# Side-chain swaps in a nanobody against uroporphyrinogen-III C-methyltransferase

Target, uroporphyrinogen-III C-methyltransferase: MSVRVRRVYEPPEPDDGVRVLVDRLWPRGLSKDAAQVDEWPKALTPSTELRRRYHAGEGSYEEFGRRYEEELAAPEAVELLDRVRELAGKGTVTLLTAAKDPEESHAAVLARLLRT

Starting nanobody (VHH): EVQLVESGGGVVQPGRSLRLSCAASGFTLDDYFMHWVRQAPGKGLEWIGNIIDERLIEYNPSLKSLVTISRDDSTNTLYLQMNSLRAEDTAIYYCARSYGNTIRNVGSIEYLEYWGKGTLVTVSS

Co-folded model of the target and the binder:
């Protein structure tokens, strides 16, 4: 199982495997053809409320991660995670985000959950 | 339970505009890829377009200048605005939700899993 995290604005690479967008909004200025996104499970993204609170400075990244993991325990999210795990079992999955620091983003939380 | 209910159909004169609505329940529209499809009398299904996201809306090239798809997330309602209606636009109009989250299949009718009952639009003098 190989799960990678990359910025969606970086050029697609052959080694990316299945490219999974994990942001709620489509990246500005990128066409569908340029982005080469395979999967877009929008329901895996953090809730609007959780994102808003974190961006307002409420709590640490660690607290954000815990709350996000709680959201990901909902039945619909579990189903979507299981699908992504199935894809990762067959080859590389690359999680894509517009976040400037992917290592301190919800995508990193997802990558950690997928690797366990 | 997932439900899609179209409304706003009826008899309209050629050259007029019409806005169709699709009320969704049992899921959040913004989480899924939504489509409009129509079927004229005696014809096959014709894909009109989709809204994958407010920033990613796609149209059938042959209808692109005549239609606009939008969505109101506060009411969980999908819209189809149709302009300069012609007799050939007479059809049953359906809204539908994509199967899964695979973006490469979004333009294909065969990957639509939940459909509304449709609303009839008749363009007649």

The site centred on the target loop from Val37 to Pro41, flanked by Arg24, Trp26 and helical residues including Lys32, Lys42, Glu76 and Arg83. The binder's CDR3 paired with the backbone of that loop, its CDR2 lay against target Trp26 and Trp40, and its CDR1 presented aspartates to target Arg24 and Lys42. Residues are numbered sequentially along each chain, without an antibody scheme.

All structures and binding effects described here were inferred by computation, not observed experimentally. Each round modified the best design so far, termed the parent sequence.

## 1. Asparagine 101 to valine and threonine 102 to tyrosine

This variant, set against the parent sequence, was predicted to be a far weaker binder. Binder Asn101 had paired with the backbone of target Trp40, and binder Thr102 had hydrogen-bonded to target Glu39. The variant could not be placed reliably, so its contacts and the share of each swap remained unknown.

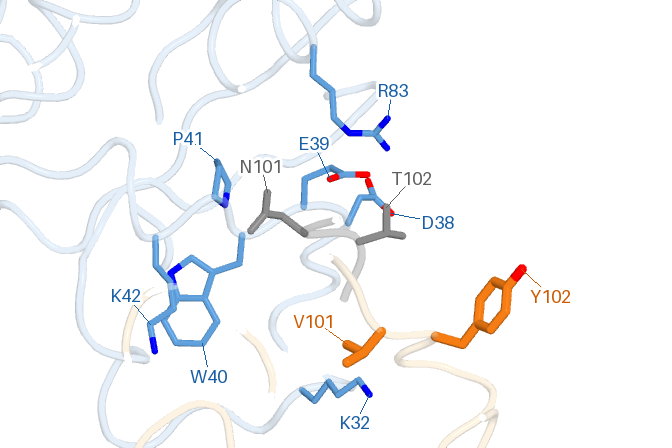
Asparagine 101 to valine and threonine 102 to tyrosine, overlaid on the parent pose, with old side chains gray, new ones orange and target residues, including Glu39 and Trp40, blue. In every panel, a dashed line is a polar contact in that particular model; the text counts only contacts that most of the models share.

## 2. Aspartate 31 to asparagine and asparagine 101 to phenylalanine

The binder with these swaps roughly matched the parent sequence in predicted binding and was not retained. Binder Asn31 exchanged a salt bridge with target Arg24 for a hydrogen bond, while removing a negative charge near target Glu76. Binder Phe101 kept the backbone pairing and reached target Leu80. Gains and losses may have cancelled.

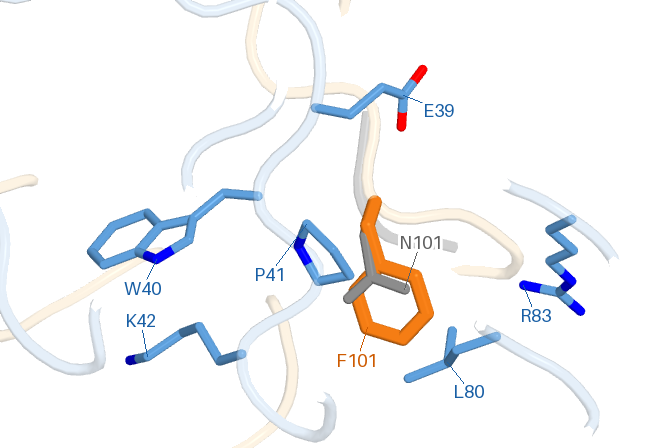
Asparagine 101 to phenylalanine, with target Trp40, Pro41 and Leu80.

## 3. Aspartate 53 to tyrosine

Here the swap lowered predicted binding. Tyrosine still rested against target Trp26 and Trp40, but lacked the aspartate's salt bridge to Lys42 and hydrogen bond to the Trp26 backbone. Binder Arg55 also lost its hold on target Leu25 and Trp26, suggesting that the bulky ring disturbed CDR2.

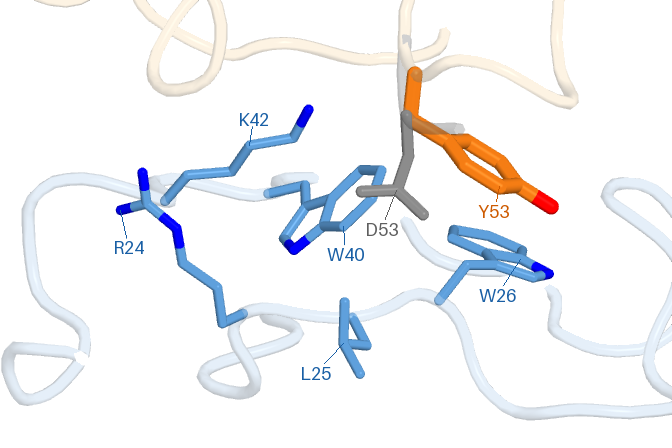
Aspartate 53 to tyrosine, with target Trp26, Trp40 and Lys42.

## 4. Aspartate 30 to glutamine and asparagine 101 to methionine

Compared with the parent sequence, this variant was modelled as a weaker binder. Neutral Gln30 in the binder kept a backbone hydrogen bond to target Lys42 but forfeited the salt bridges to Arg24 and Lys42. Binder Met101 extended to target Arg83 and Val84, which apparently did not make up for the lost charge pairing.

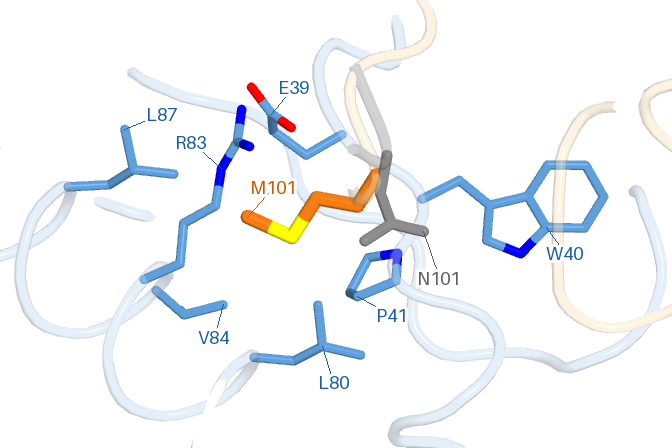
Asparagine 101 to methionine, with target Glu39, Pro41, Arg83 and Val84.

## 5. Threonine 102 to isoleucine

The binder with isoleucine was expected to underperform the parent sequence. Threonine had hydrogen-bonded to target Glu39, whereas isoleucine only grazed Asp38, Glu39 and Arg83. Both side chains are beta-branched, so the hydroxyl was probably what suited this charged surface.

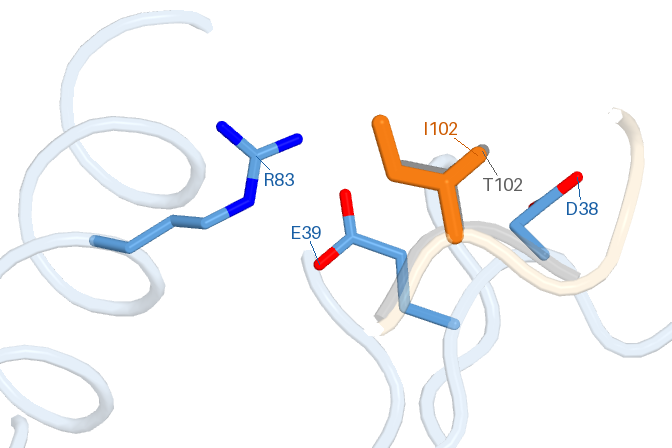
Threonine 102 to isoleucine, with target Asp38, Glu39 and Arg83.

## 6. Isoleucine 103 to leucine

Here leucine raised computed binding, and the variant became the parent sequence. Like isoleucine, it lay against target Trp26, Val37 and Asp38 and paired with the Asp38 backbone. Elsewhere, binder Tyr32, Tyr99 and Asn101 gained contacts with target Glu76, Arg83 and Trp40, respectively, while CDR2 lost some with target Trp26 and Lys42. Moving the side-chain branch may have let the nanobody settle differently.

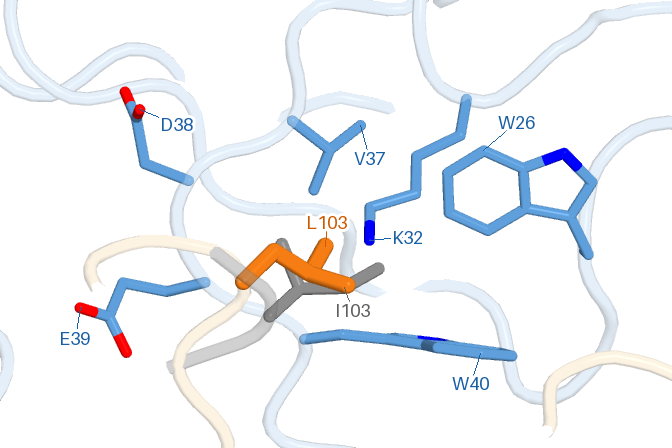
Isoleucine 103 to leucine, with target Trp26, Val37 and Asp38.

## 7. Arginine 104 to histidine

The histidine variant was predicted to be a weaker binder than its parent sequence. Arginine had formed a salt bridge with target Glu39, while histidine hydrogen-bonded to neighbouring Asp38. The contacts gained in round 6 also disappeared, although CDR2 recovered others. A shorter, largely neutral side chain seemed less suited to this acidic pair.

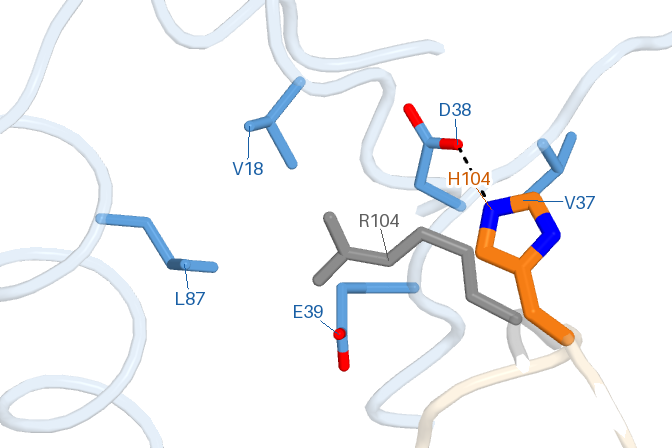
Arginine 104 to histidine, with target Asp38 and Glu39.

## 8. Serine 98 to proline and tyrosine 99 to serine

The binder with both swaps was computed to outbind the parent sequence and replaced it. Binder position 98 made no persistent target contact either way. Binder Tyr99 had leaned on target Glu79 and Arg83, whereas serine merely brushed Leu80 and Arg83. These contacts did not explain the gain, though proline may have stiffened CDR3 favorably.

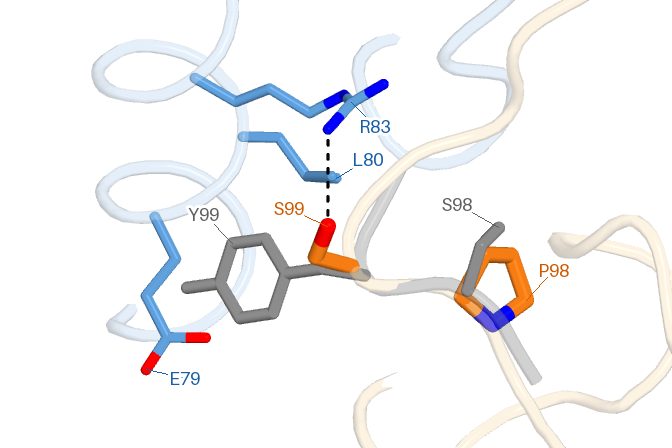
Serine 98 to proline and tyrosine 99 to serine, with target Glu79, Leu80 and Arg83.

## 9. Arginine 104 to serine and tyrosine 114 to histidine

Here the pair lowered modelled binding. In this parent sequence, binder Arg104 lay along target Asp38 and formed a salt bridge with it, but serine scarcely reached that residue. Binder position 114 had no lasting contact in either form, making the lost arginine the likelier cause.

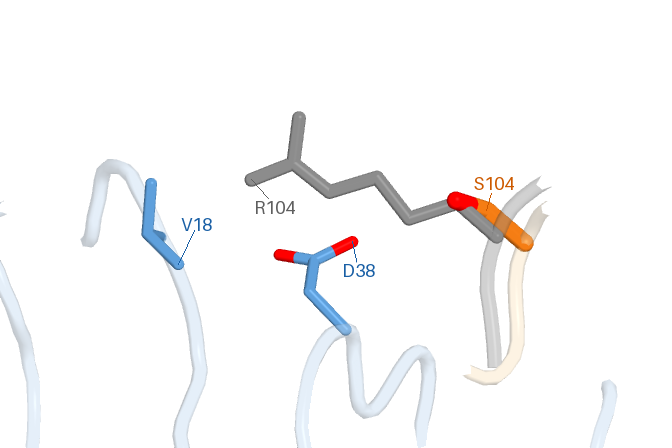
Arginine 104 to serine, with target Val18 and Asp38.

## 10. Leucine 56 to tyrosine and arginine 97 to alanine

Set against the parent sequence, this variant was predicted to be a much weaker binder. Binder Leu56 had nestled against target Trp26 and Lys32, while binder Arg97 had no stable target contact. No dependable pose emerged. Tyrosine may have crowded the interface, or alanine may have removed internal support for CDR3.

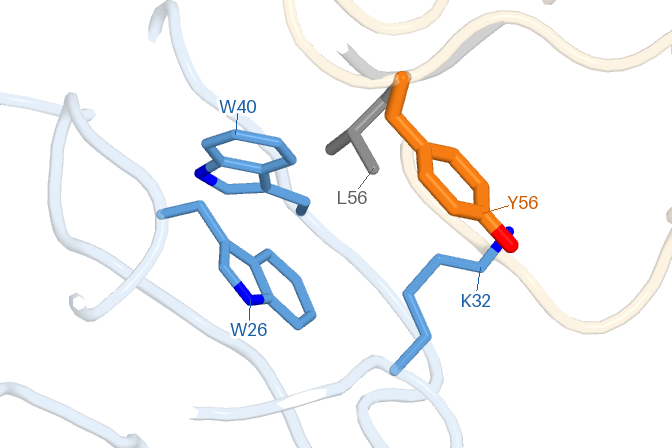
Leucine 56 to tyrosine, overlaid on the parent pose, with target Trp26, Lys32 and Trp40.

## 11. Arginine 104 to isoleucine and tyrosine 114 to arginine

The binder with these swaps was expected to fall far short of the parent sequence. Binder Ile104 still touched target Asp38 but could not pair with its charge, and binder Thr102 lost its hydrogen bond to target Glu39. Binder Arg114 only skimmed target Glu79. The lost polar contacts plausibly mattered, although neither swap was tested alone.

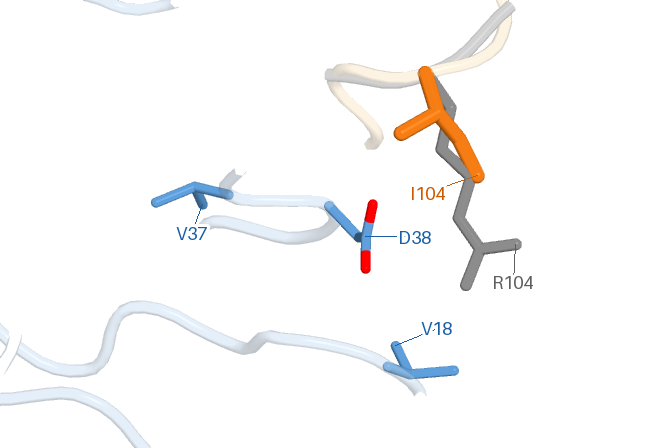
Arginine 104 to isoleucine, with target Val18, Val37 and Asp38.

## 12. Tyrosine 111 to glycine

Here glycine raised predicted binding and was carried forward. Neither residue at this CDR3 position engaged the target consistently, so the contacts offered no explanation. An indirect effect on loop shape was possible.

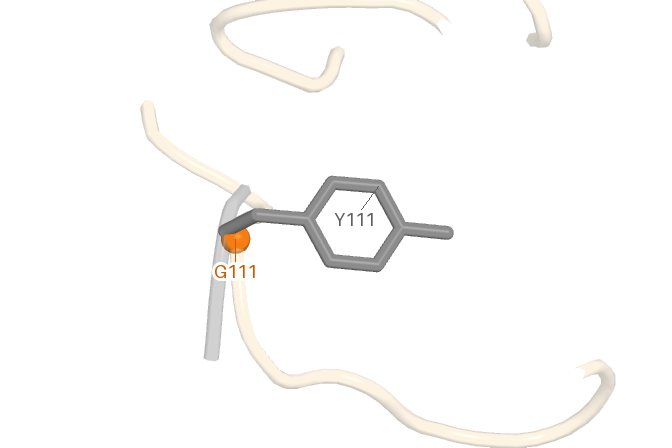
Tyrosine 111 to glycine, with no target residue near enough to be drawn.

## 13. Aspartate 31 to leucine and glycine 100 to aspartate

This variant was modelled as a far weaker binder than the parent sequence. Binder Leu31 touched target Arg24, Lys42 and Ala43 but gave up the Arg24 salt bridge, and binder Asp30 lost its bridge to target Lys42. Binder Asp100 gained one with target Arg83. Weakened charge pairing in CDR1 may have dominated, or the new carboxylate may have sat poorly near target Glu39.

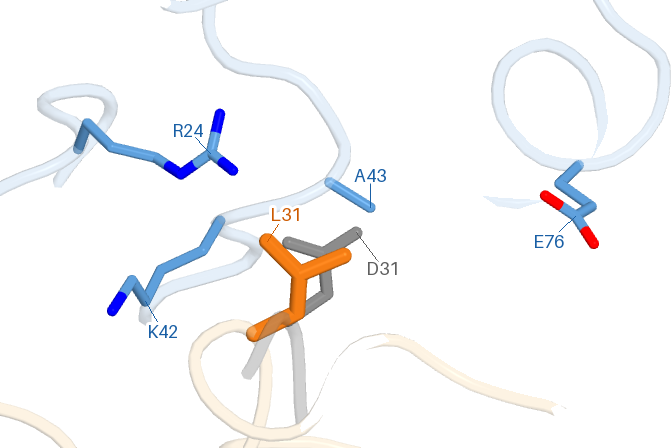
Aspartate 31 to leucine, with target Arg24, Lys42, Ala43 and Glu76.

## 14. Arginine 104 to tyrosine

The binder with tyrosine was computed to underperform the parent sequence. The ring preserved contact with target Asp38 but not the salt bridge, and binder Thr102 lost a hydrogen bond to that residue's backbone. Extra CDR2 packing appeared insufficient to compensate. As in round 7, a lone swap pointed to the value of arginine's charge.

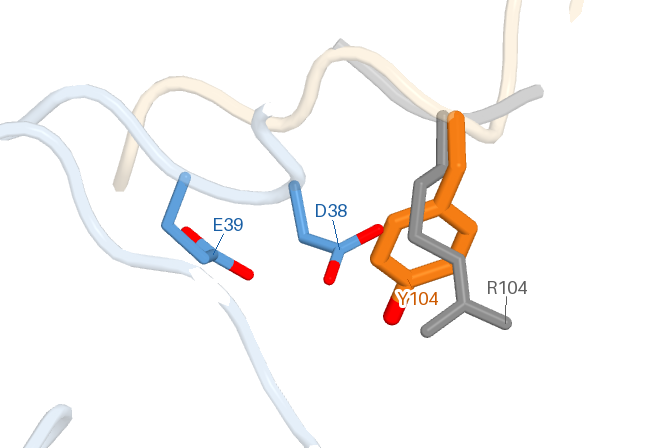
Arginine 104 to tyrosine, with target Asp38 and Glu39.

## 15. Tyrosine 32 to isoleucine and tyrosine 114 to proline

Here the swaps sharply lowered predicted binding. Binder Tyr32 had rested against target Glu76 and donated a hydrogen bond that isoleucine's side chain cannot supply. Binder Tyr114 had no regular target contact, but proline could have distorted the base of CDR3. Without a trustworthy pose, both explanations remained tentative.

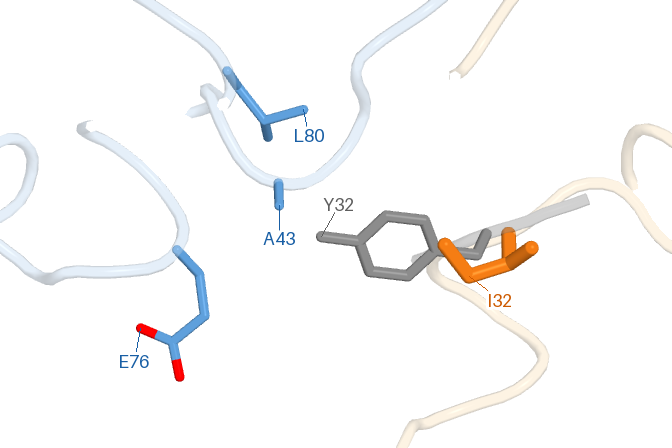
Tyrosine 32 to isoleucine, with target Ala43, Glu76 and Leu80.

## 16. Isoleucine 52 to proline and glycine 100 to phenylalanine

This variant, set against the parent sequence, was predicted to be a stronger binder and was kept. Binder Gly100 had hardly met the target, whereas phenylalanine spread across target Glu39, Pro41, Leu80, Arg83 and Val84. Binder Pro52 traded packing against target Trp40 for a backbone hydrogen bond to Lys42, and the salt bridge of binder Arg104 moved from target Asp38 to Glu39. Covering a partly hydrophobic patch plausibly helped, but the swaps were not separated.

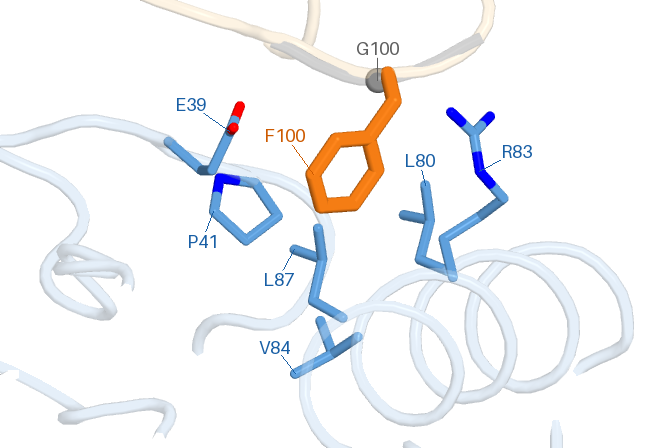
Glycine 100 to phenylalanine, with target Glu39, Pro41, Leu80, Arg83 and Val84.

## The final design and the target's preferences

The round 16 variant ranked best overall, with far stronger predicted binding than the start and a confidently modelled interface. It carried Pro52, Pro98, Ser99, Phe100, Leu103 and Gly111.

Final nanobody: EVQLVESGGGVVQPGRSLRLSCAASGFTLDDYFMHWVRQAPGKGLEWIGNIPDERLIEYNPSLKSLVTISRDDSTNTLYLQMNSLRAEDTAIYYCARPSFNTLRNVGSIEGLEYWGKGTLVTVSS

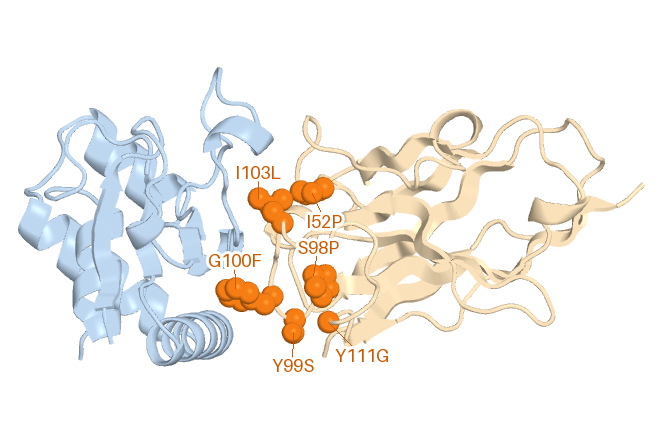
The whole final complex, with the target pale blue, the binder pale orange and side chains that differ from the start as orange spheres.

The predictions favored a CDR3 that paired its backbone with target Trp40 and Asp38 through binder positions 101 and 103. Along this stretch, they preferred threonine at 102 for target Glu39, leucine over isoleucine at 103 against target Trp26 and Val37, and arginine at 104 for target Asp38 or Glu39. Phenylalanine at binder position 100, between target Pro41 and the helix bearing Leu80 and Val84, was favored together with proline at 52. Binder Pro98 with Ser99, and separately Gly111, were also preferred, for less evident reasons.

Around this core, the favored binder kept Asp30 and Asp31 facing the basic patch of target Arg24 and Lys42, and its Tyr32 bonded to target Glu76. Binder Phe33, Asp53 and Leu56 covered the target's Trp40 and Trp26, while binder Glu58 paired with target Lys32.

Single swaps in the binder argued against losing the charge at 104, removing the hydroxyl at 102 or placing a large ring at 53. Less directly, through paired swaps, the predictions disfavored neutralizing Asp30, putting aliphatic residues at 31 or 32, and enlarging Leu56 while removing Arg97.